# Side-chain changes in a nanobody against an archaeal AtuA-like protein

The target is an AtuA-like ferredoxin-fold domain-containing protein from Archaea.

Target sequence: MREWPQPTTVGELAHARSGDKGDRVNIGVIATDEAAFERLGEQLTAARVAAHFEGLIDGDVTRYRLENIHAFNFVGTQALDGGGQVSLRYDTQGKTYAALLLACELPATTDH

Starting nanobody, numbered sequentially: EVQLVESGGRLVRTGGSLRLSCAASGFTFNPYGMGWFRQAPGKEREVVAAIIMKNNSTWHADFVKGRFTISRDNAKNTVYLQMNSLKPEDTAVYYCAAIGRPSGREYGLYWGQGTQVTVSS

Predicted structure:
Amino acid sequence: MREWPQPTTVGELAHARSGDKGDRVNIGVIATDEAAFERLGEQLTAARVAAHFEGLIDGDVTRYRLENIHAFNFVGTQALDGGGQVSLRYDTQGKTYAALLLACELPATTDH
Amino acid sequence: EVQLVESGGRLVRTGGSLRLSCAASGFTFNPYGMGWFRQAPGKEREVVAAIIMKNNSTWHADFVKGRFTISRDNAKNTVYLQMNSLKPEDTAVYYCAAIGRPSGREYGLYWGQGTQVTVSS
């Protein structure tokens, strides 16, 4: 039986932070509660995140689960990056990935 | 050439409302996403809201939920930030940002010049 009759976004279920180093991006996703953690675990897969960021993250996306804090960490490679040569060194590139992930839609599980 | 032009920042009183606009140009297609960031004096730049252009999915930071709304004109690469119930702590330079592909290039993150919002007591 499907538990999620309504679509939602990651941002309704979680907070996120991100950072980058070289061509890698890390996105930490912290669920707001246990039910949100269960939904994110089922729906916010590495594959969905990779599809969501098609063209921004050209390499692999790997998901790590952090059960005790109801969180996930996504690591992407070959992400869009100015490297260490970006003189204006804004931390906002990483924060941009977090904000974009929070806007990711998660479908309802109703068939039909 | 990619260009982001913000407008609409001004002085308003506490409790007031303001609408910021940002027009993006120079992308072969719509940018992948757009958003608003803000930076108060002496503070780090922080994300306020974001929108995914293909489906209009949005996200808003907790400190603005219920007060600010990001939206867009579907016919244009233009996003808006409707700001209601403004507080002095909302005083900042507001930056529009876009991520996408300019013509013939890989994805890039692009910034506008910023527009000043000042909320007085």

All structures and outcomes here are predictions from modelled interfaces, not measurements.

## Trial 1: S57R

The starting nanobody is the first working design, and it cannot be placed reliably on the target, so its contacts are unknown. Its small CDR2 residue S57 becomes a long, positively charged arginine.

It seems that S57R is unfavorable to predicted binding. The variant has no dependable pose to explain why, and serine stays.

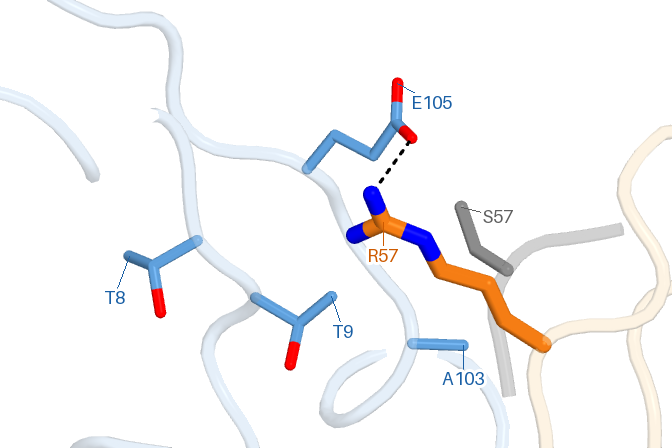
S57R near target T8, T9, A103 and E105, with the old side chain gray, the new one orange and target residues blue. Only one of the repeated predictions is pictured each time, with dashes for its possible hydrogen bonds; the description keeps to bonds found in a majority of the models.

## Trial 2: Y107F

Binder Y107 in CDR3, whose partners are unknown, loses its hydroxyl but keeps its ring.

The Y107F change seems to hurt in the prediction. Placement remains too uncertain to suggest a cause, and the change is dropped.

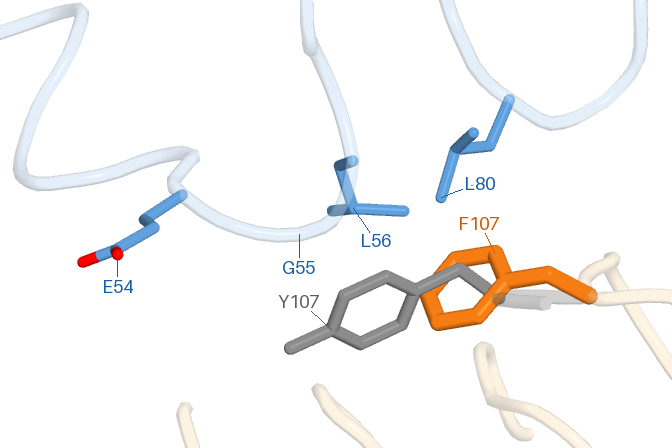
Y107F beside target E54, G55, L56 and L80.

## Trial 3: T58L

Hydrophobic leucine replaces the binder's polar T58, a CDR2 residue with no established contacts.

With T58L, the binder likely ranks below the working design in modelled binding. No trustworthy interface emerges to interpret, and threonine is kept.

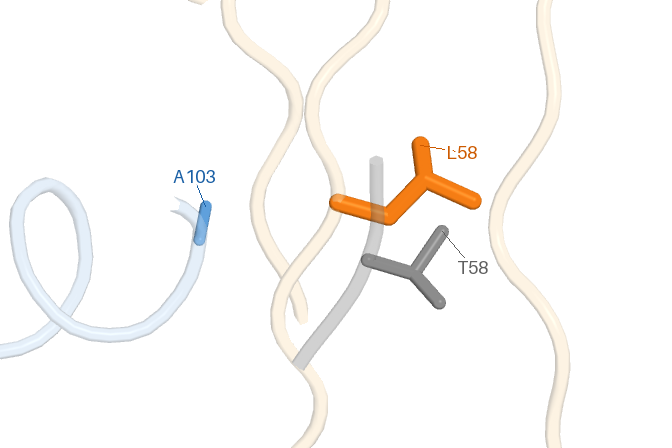
T58L with target A103.

## Trial 4: S57F

Binder S57, its contacts still undefined, now becomes a bulky, uncharged phenylalanine.

The model output for S57F is impaired binding to the target. Both large replacements fare worse than serine, which may reflect limited room, though there is no reliable pose to confirm it. Serine remains.

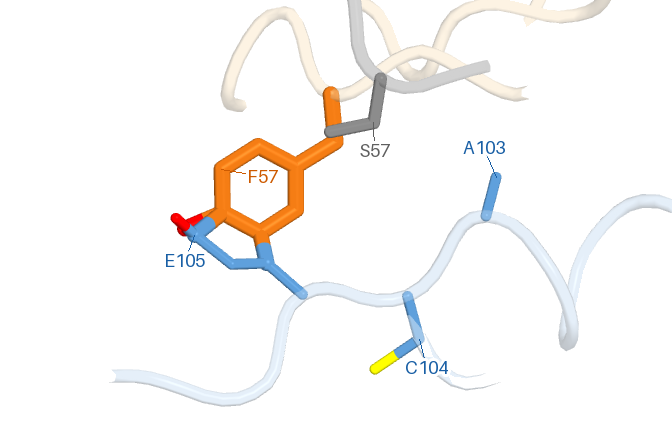
S57F near target A103, C104 and E105.

## Trial 5: Y32L

In the binder's CDR1, Y32 has no assignable partners. Leucine replaces its aromatic ring with a smaller, branched hydrocarbon.

The Y32L variant is expected to bind less tightly than the working design. Its position on the target is unresolved, and it is set aside.

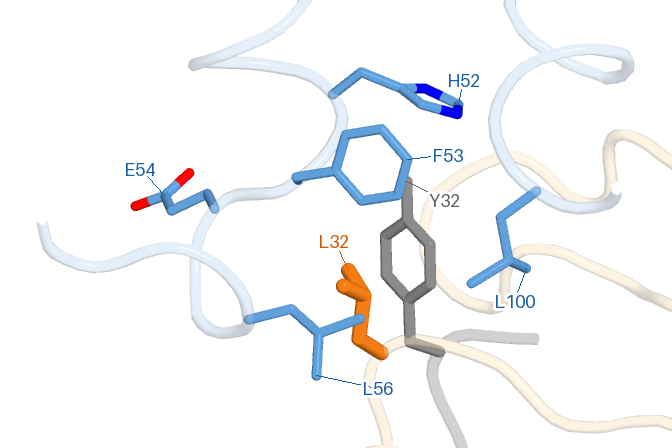
Y32L among target H52, F53, E54, L56 and L100.

## Trial 6: G33R

The next CDR1 residue, G33, also lacks known contacts. Arginine adds a large, charged side chain where there is none.

Placed in the working design, G33R appears unfavorable to computed binding. Crowding is conceivable, but no credible pose supports an explanation. Glycine stays.

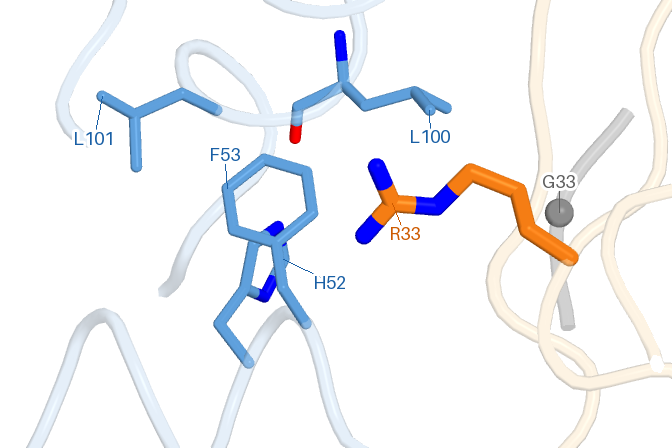
G33R near target H52, F53, L100 and L101.

## Trial 7: Y32F

Binder Y32, still without defined contacts, becomes phenylalanine, which removes only the hydroxyl.

The Y32F change seems to help predicted binding greatly. The nanobody now adopts a well-defined pose, with F32 against target F53, L56 and L100. Burying a hydroxyl without a hydrogen-bond partner is costly, so this hydrophobic patch probably suits phenylalanine better than tyrosine. Leucine also lacks the hydroxyl yet fares worse, suggesting that the ring matters too. Y32F enters the working design.

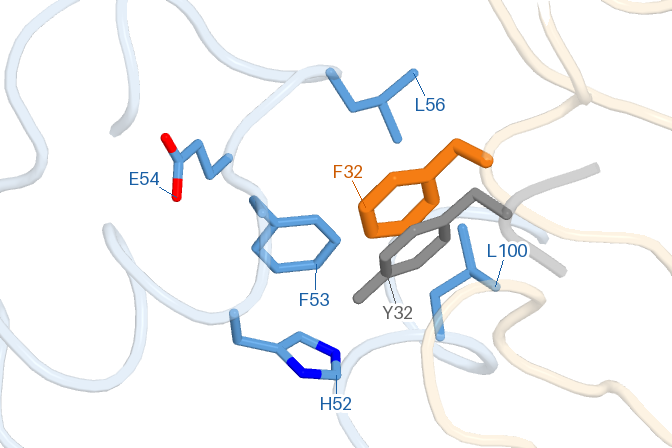
Y32F among target H52, F53, E54, L56 and L100.

## Trial 8: L109E

Binder L109 in CDR3 only grazes target L88, T92 and T96. It becomes negatively charged glutamate.

With L109E, the binder likely falls below the working design in predicted affinity. E109 meets target G94 and T96, hydrogen-bonding to T96 and to the backbone of K95 and T96, but it also lies near the target's acidic D91. Elsewhere, binder W59 trades target A99 for G11, and binder S57 loses target A103. Charge repulsion and the cost of stripping water from glutamate may outweigh the new bonds. Leucine is retained.

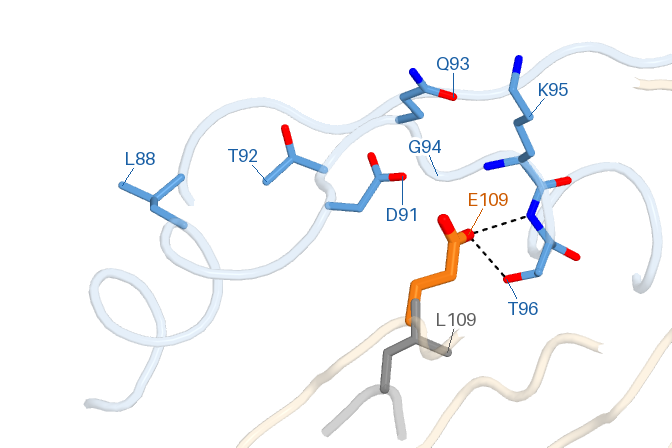
L109E with target L88, D91, T92, G94, K95 and T96.

## Trial 9: F32M

Flexible methionine replaces binder F32, which rests on target F53, L56 and L100.

For F32M, the model reports severely impaired binding. The well-defined pose disappears. As with leucine here, hydrophobicity alone seems insufficient, and the patch probably needs a rigid, flat ring. F32 stays.

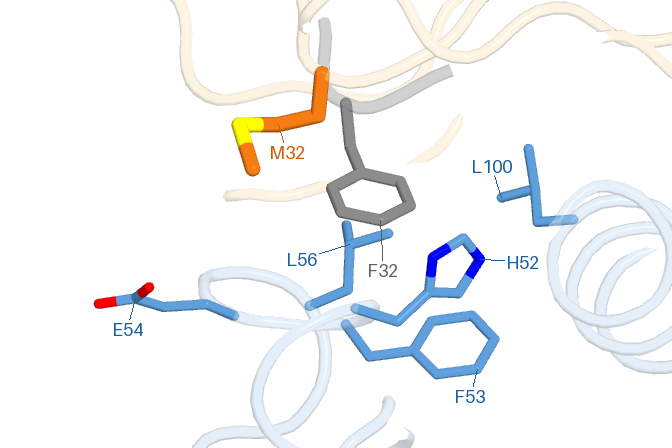
F32M beside target H52, F53, E54, L56 and L100.

## Trial 10: W59V

Binder W59 in CDR2 covers target A99, L102 and A103. It is shortened to valine.

The W59V variant should, by prediction, bind less tightly than the working design. Valine still touches target L102 and A103 but misses A99, while binder E44 comes near the like-charged target D91. Tryptophan's broad face probably covers this helix better, and it is kept.

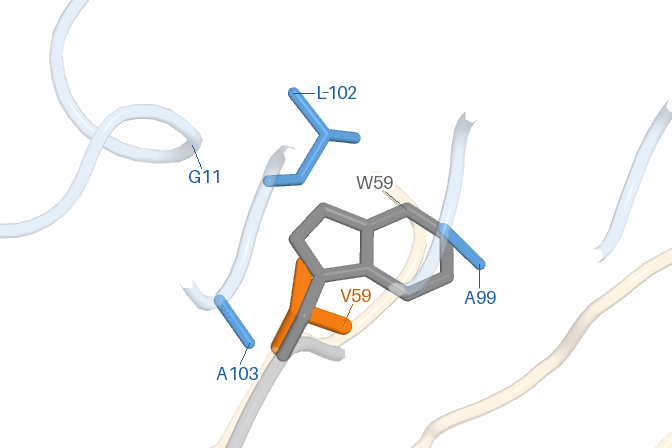
W59V with target G11, A99, L102 and A103.

## Trial 11: G108A

Binder G108 in CDR3 makes no consistent contact with the target. Alanine adds a methyl group.

It seems that G108A is inconsequential for modelled binding. Alanine likewise finds no lasting partner, which may explain the tolerance. A salt bridge appears between binder E44 and target K95 without a clear benefit, and glycine remains.

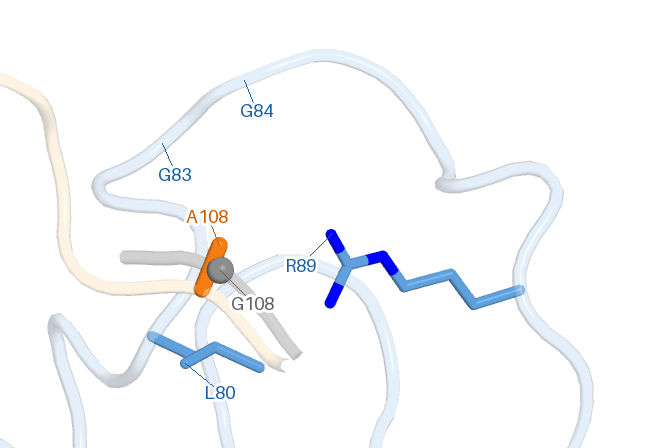
G108A near target L80, G83, G84 and R89.

## Trial 12: I51E

Glutamate replaces binder I51, a CDR2 residue with no persistent target contact.

The I51E change seems to hurt predicted binding badly, and the nanobody can no longer be placed with confidence. This position usually points into a nanobody's core, where a charge could disturb the support for CDR2. Isoleucine stays.

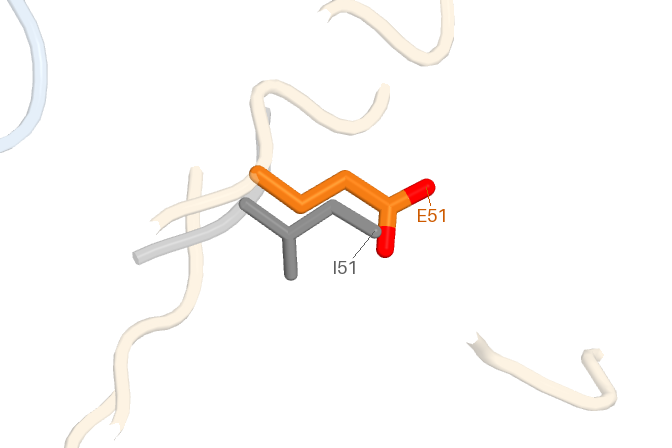
I51E, with no target residue close enough to be drawn.

## Trial 13: S57R

S57R is tried again, now alongside F32. Binder S57 lies against target A103 and E105 and hydrogen-bonds to E105.

With S57R, the binder likely ranks far below the working design in computed binding. Arginine forms a salt bridge with target E105, but the serine hydrogen bond and A103 contact are gone, and binder Y107 loses target A79. An exposed charge pair may not repay the loss of a compact fit, consistent with the earlier arginine and phenylalanine results. Serine is retained.

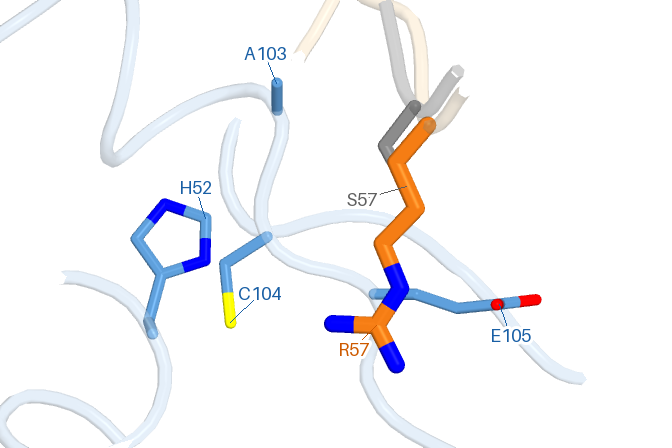
S57R beside target H52, A103, C104 and E105.

## Trial 14: I52V

Binder I52 in CDR2 presses against target H52, L100 and A103. Valine is one carbon smaller.

The model output for I52V is improved binding to the target. V52 only brushes the same residues. Isoleucine may slightly overfill this space, so trimming it could let the surrounding interface settle. I52V joins Y32F in the working design.

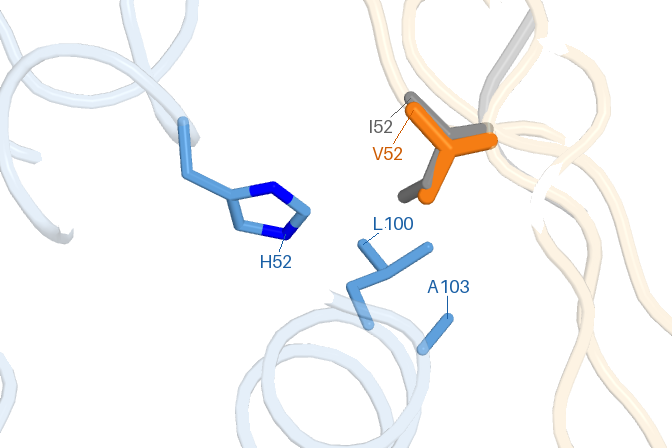
I52V with target H52, L100 and A103.

## Trial 15: I51L

Binder I51, now in faint contact with target L100, becomes its isomer leucine.

The I51L variant is expected to bind about as well as the working design. The faint contact persists, and binder A50 and K54 gain packing against target A99 and H52, respectively, to no clear advantage. Given the glutamate result, hydrophobic character seems to matter more here than exact shape. I51 is kept.

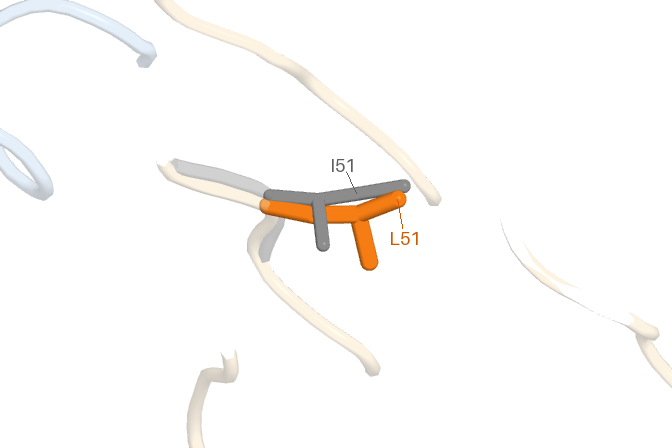
I51L, with no target residue near enough to show.

## Trial 16: Y107V

Binder Y107 sits against target G55 and L56 and hydrogen-bonds to the G55 backbone. Valine removes both ring and hydroxyl.

In the working design, Y107V seems favorable to predicted binding. V107 keeps the contact with target L56, and binder R101 gains hydrogen bonds to the backbone of target G55 and L56. Removing the ring may give that arginine access. Y107F, which keeps the ring, would not free this space, although it was tested in a different background. Y107V is carried forward.

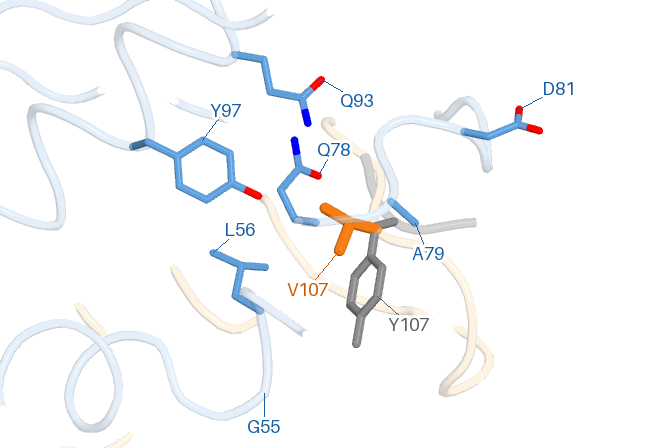
Y107V among target G55, L56, Q78, A79, D81, Q93 and Y97.

## Trial 17: V52L

Binder V52, in light contact with target H52, L100 and A103, becomes the larger leucine.

The V52L change seems to hurt modelled binding sharply. Leucine touches only target H52, which binder F32 no longer reaches. Binder K54 and R101 lose hydrogen bonds to the target backbone at A51 and L56, respectively, while binder L109 and W111 pick up target Q85. Such scattered effects suggest that the added bulk shifts the whole nanobody. Valine stays.

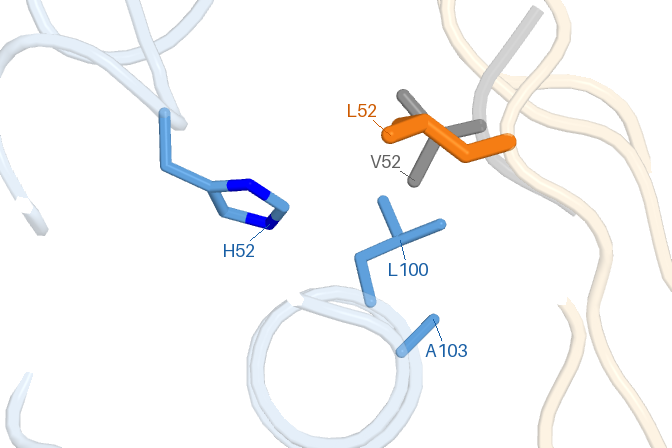
V52L near target H52, L100 and A103.

## Trial 18: V52I

The loosely packed binder V52 returns to isoleucine, this time with V107 present.

With V52I, the binder likely ranks far below the working design in predicted affinity. Packing against target H52, L100 and A103 is restored. However, binder F32 loses target H52, binder L109 loses target T92, and the salt bridge from binder E44 to target K95 breaks. Closer contact here again appears to cost contacts elsewhere. The gap is wider than in trial 14, perhaps because the fit with V107 is less forgiving. V52 remains.

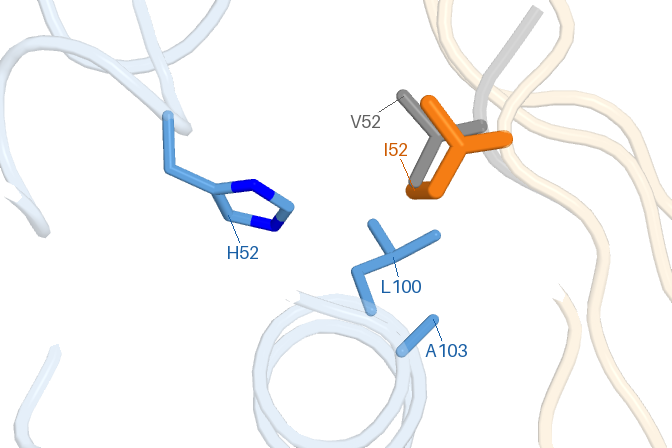
V52I beside target H52, L100 and A103.

## Trial 19: E106R

Binder E106 in CDR3 lies close to target D81, and both are negative. Arginine reverses the binder residue's charge.

For E106R, the model reports essentially unaltered binding. R106 rests against target D81 without a salt bridge. Binder V52 gains packing with target H52, and binder R101 gains contacts with target D58 and the Q78 backbone. Meanwhile, R101 loses its bond to target G55, and binder I99 loses target Y97. Gains and losses may cancel, and E106 is kept.

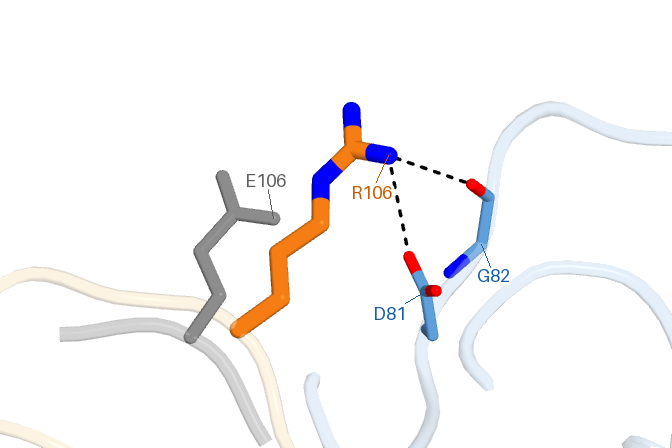
E106R with target D81 and G82.

## The resulting design

The best design overall carries Y32F, I52V and Y107V. It has a confidently modelled interface and is predicted to bind far better than the start.

Final sequence: EVQLVESGGRLVRTGGSLRLSCAASGFTFNPFGMGWFRQAPGKEREVVAAIVMKNNSTWHADFVKGRFTISRDNAKNTVYLQMNSLKPEDTAVYYCAAIGRPSGREVGLYWGQGTQVTVSS

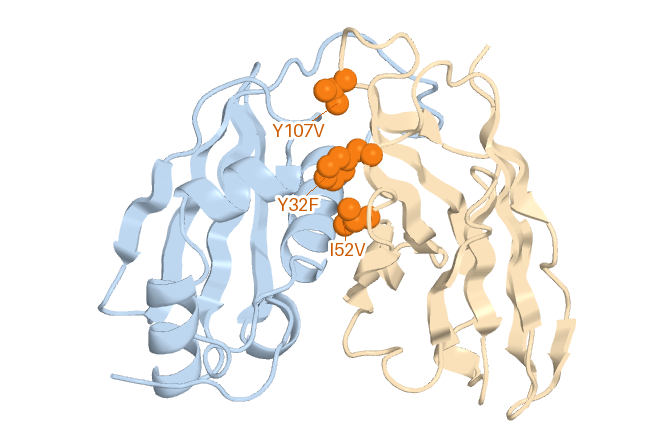
The whole final complex, with the target pale blue, the binder pale orange and side chains that differ from the start as orange spheres.

## What this target wants from a binder

Above all, the predictions favor phenylalanine at binder position 32, set against target H52, F53, L56 and L100. Tyrosine, leucine and methionine all serve less well. They also favor a broad tryptophan at 59 over target A99, L102 and A103.

Nearby, compact side chains are preferred: valine at binder position 52, serine at 57 to hydrogen-bond with target E105, and valine at 107, which appears to let binder R101 reach the backbone of target G55 and L56.

Other modelled contacts come from positions that were never varied, so their importance is untested. Binder R101, E44 and K65 form salt bridges with target D58, K95 and E12, respectively. Binder I99 lies against target L56, T96 and Y97, while framework residues F37 and W111 meet target T92.

The predictions argue against extra bulk at binder positions 52 and 57, and against glutamate in place of the hydrophobic residues at 51 and 109. They tolerate I51L, E106R and G108A without rewarding them. They favor side chains that preserve the fit of the whole interface over those that add a local bond at its expense.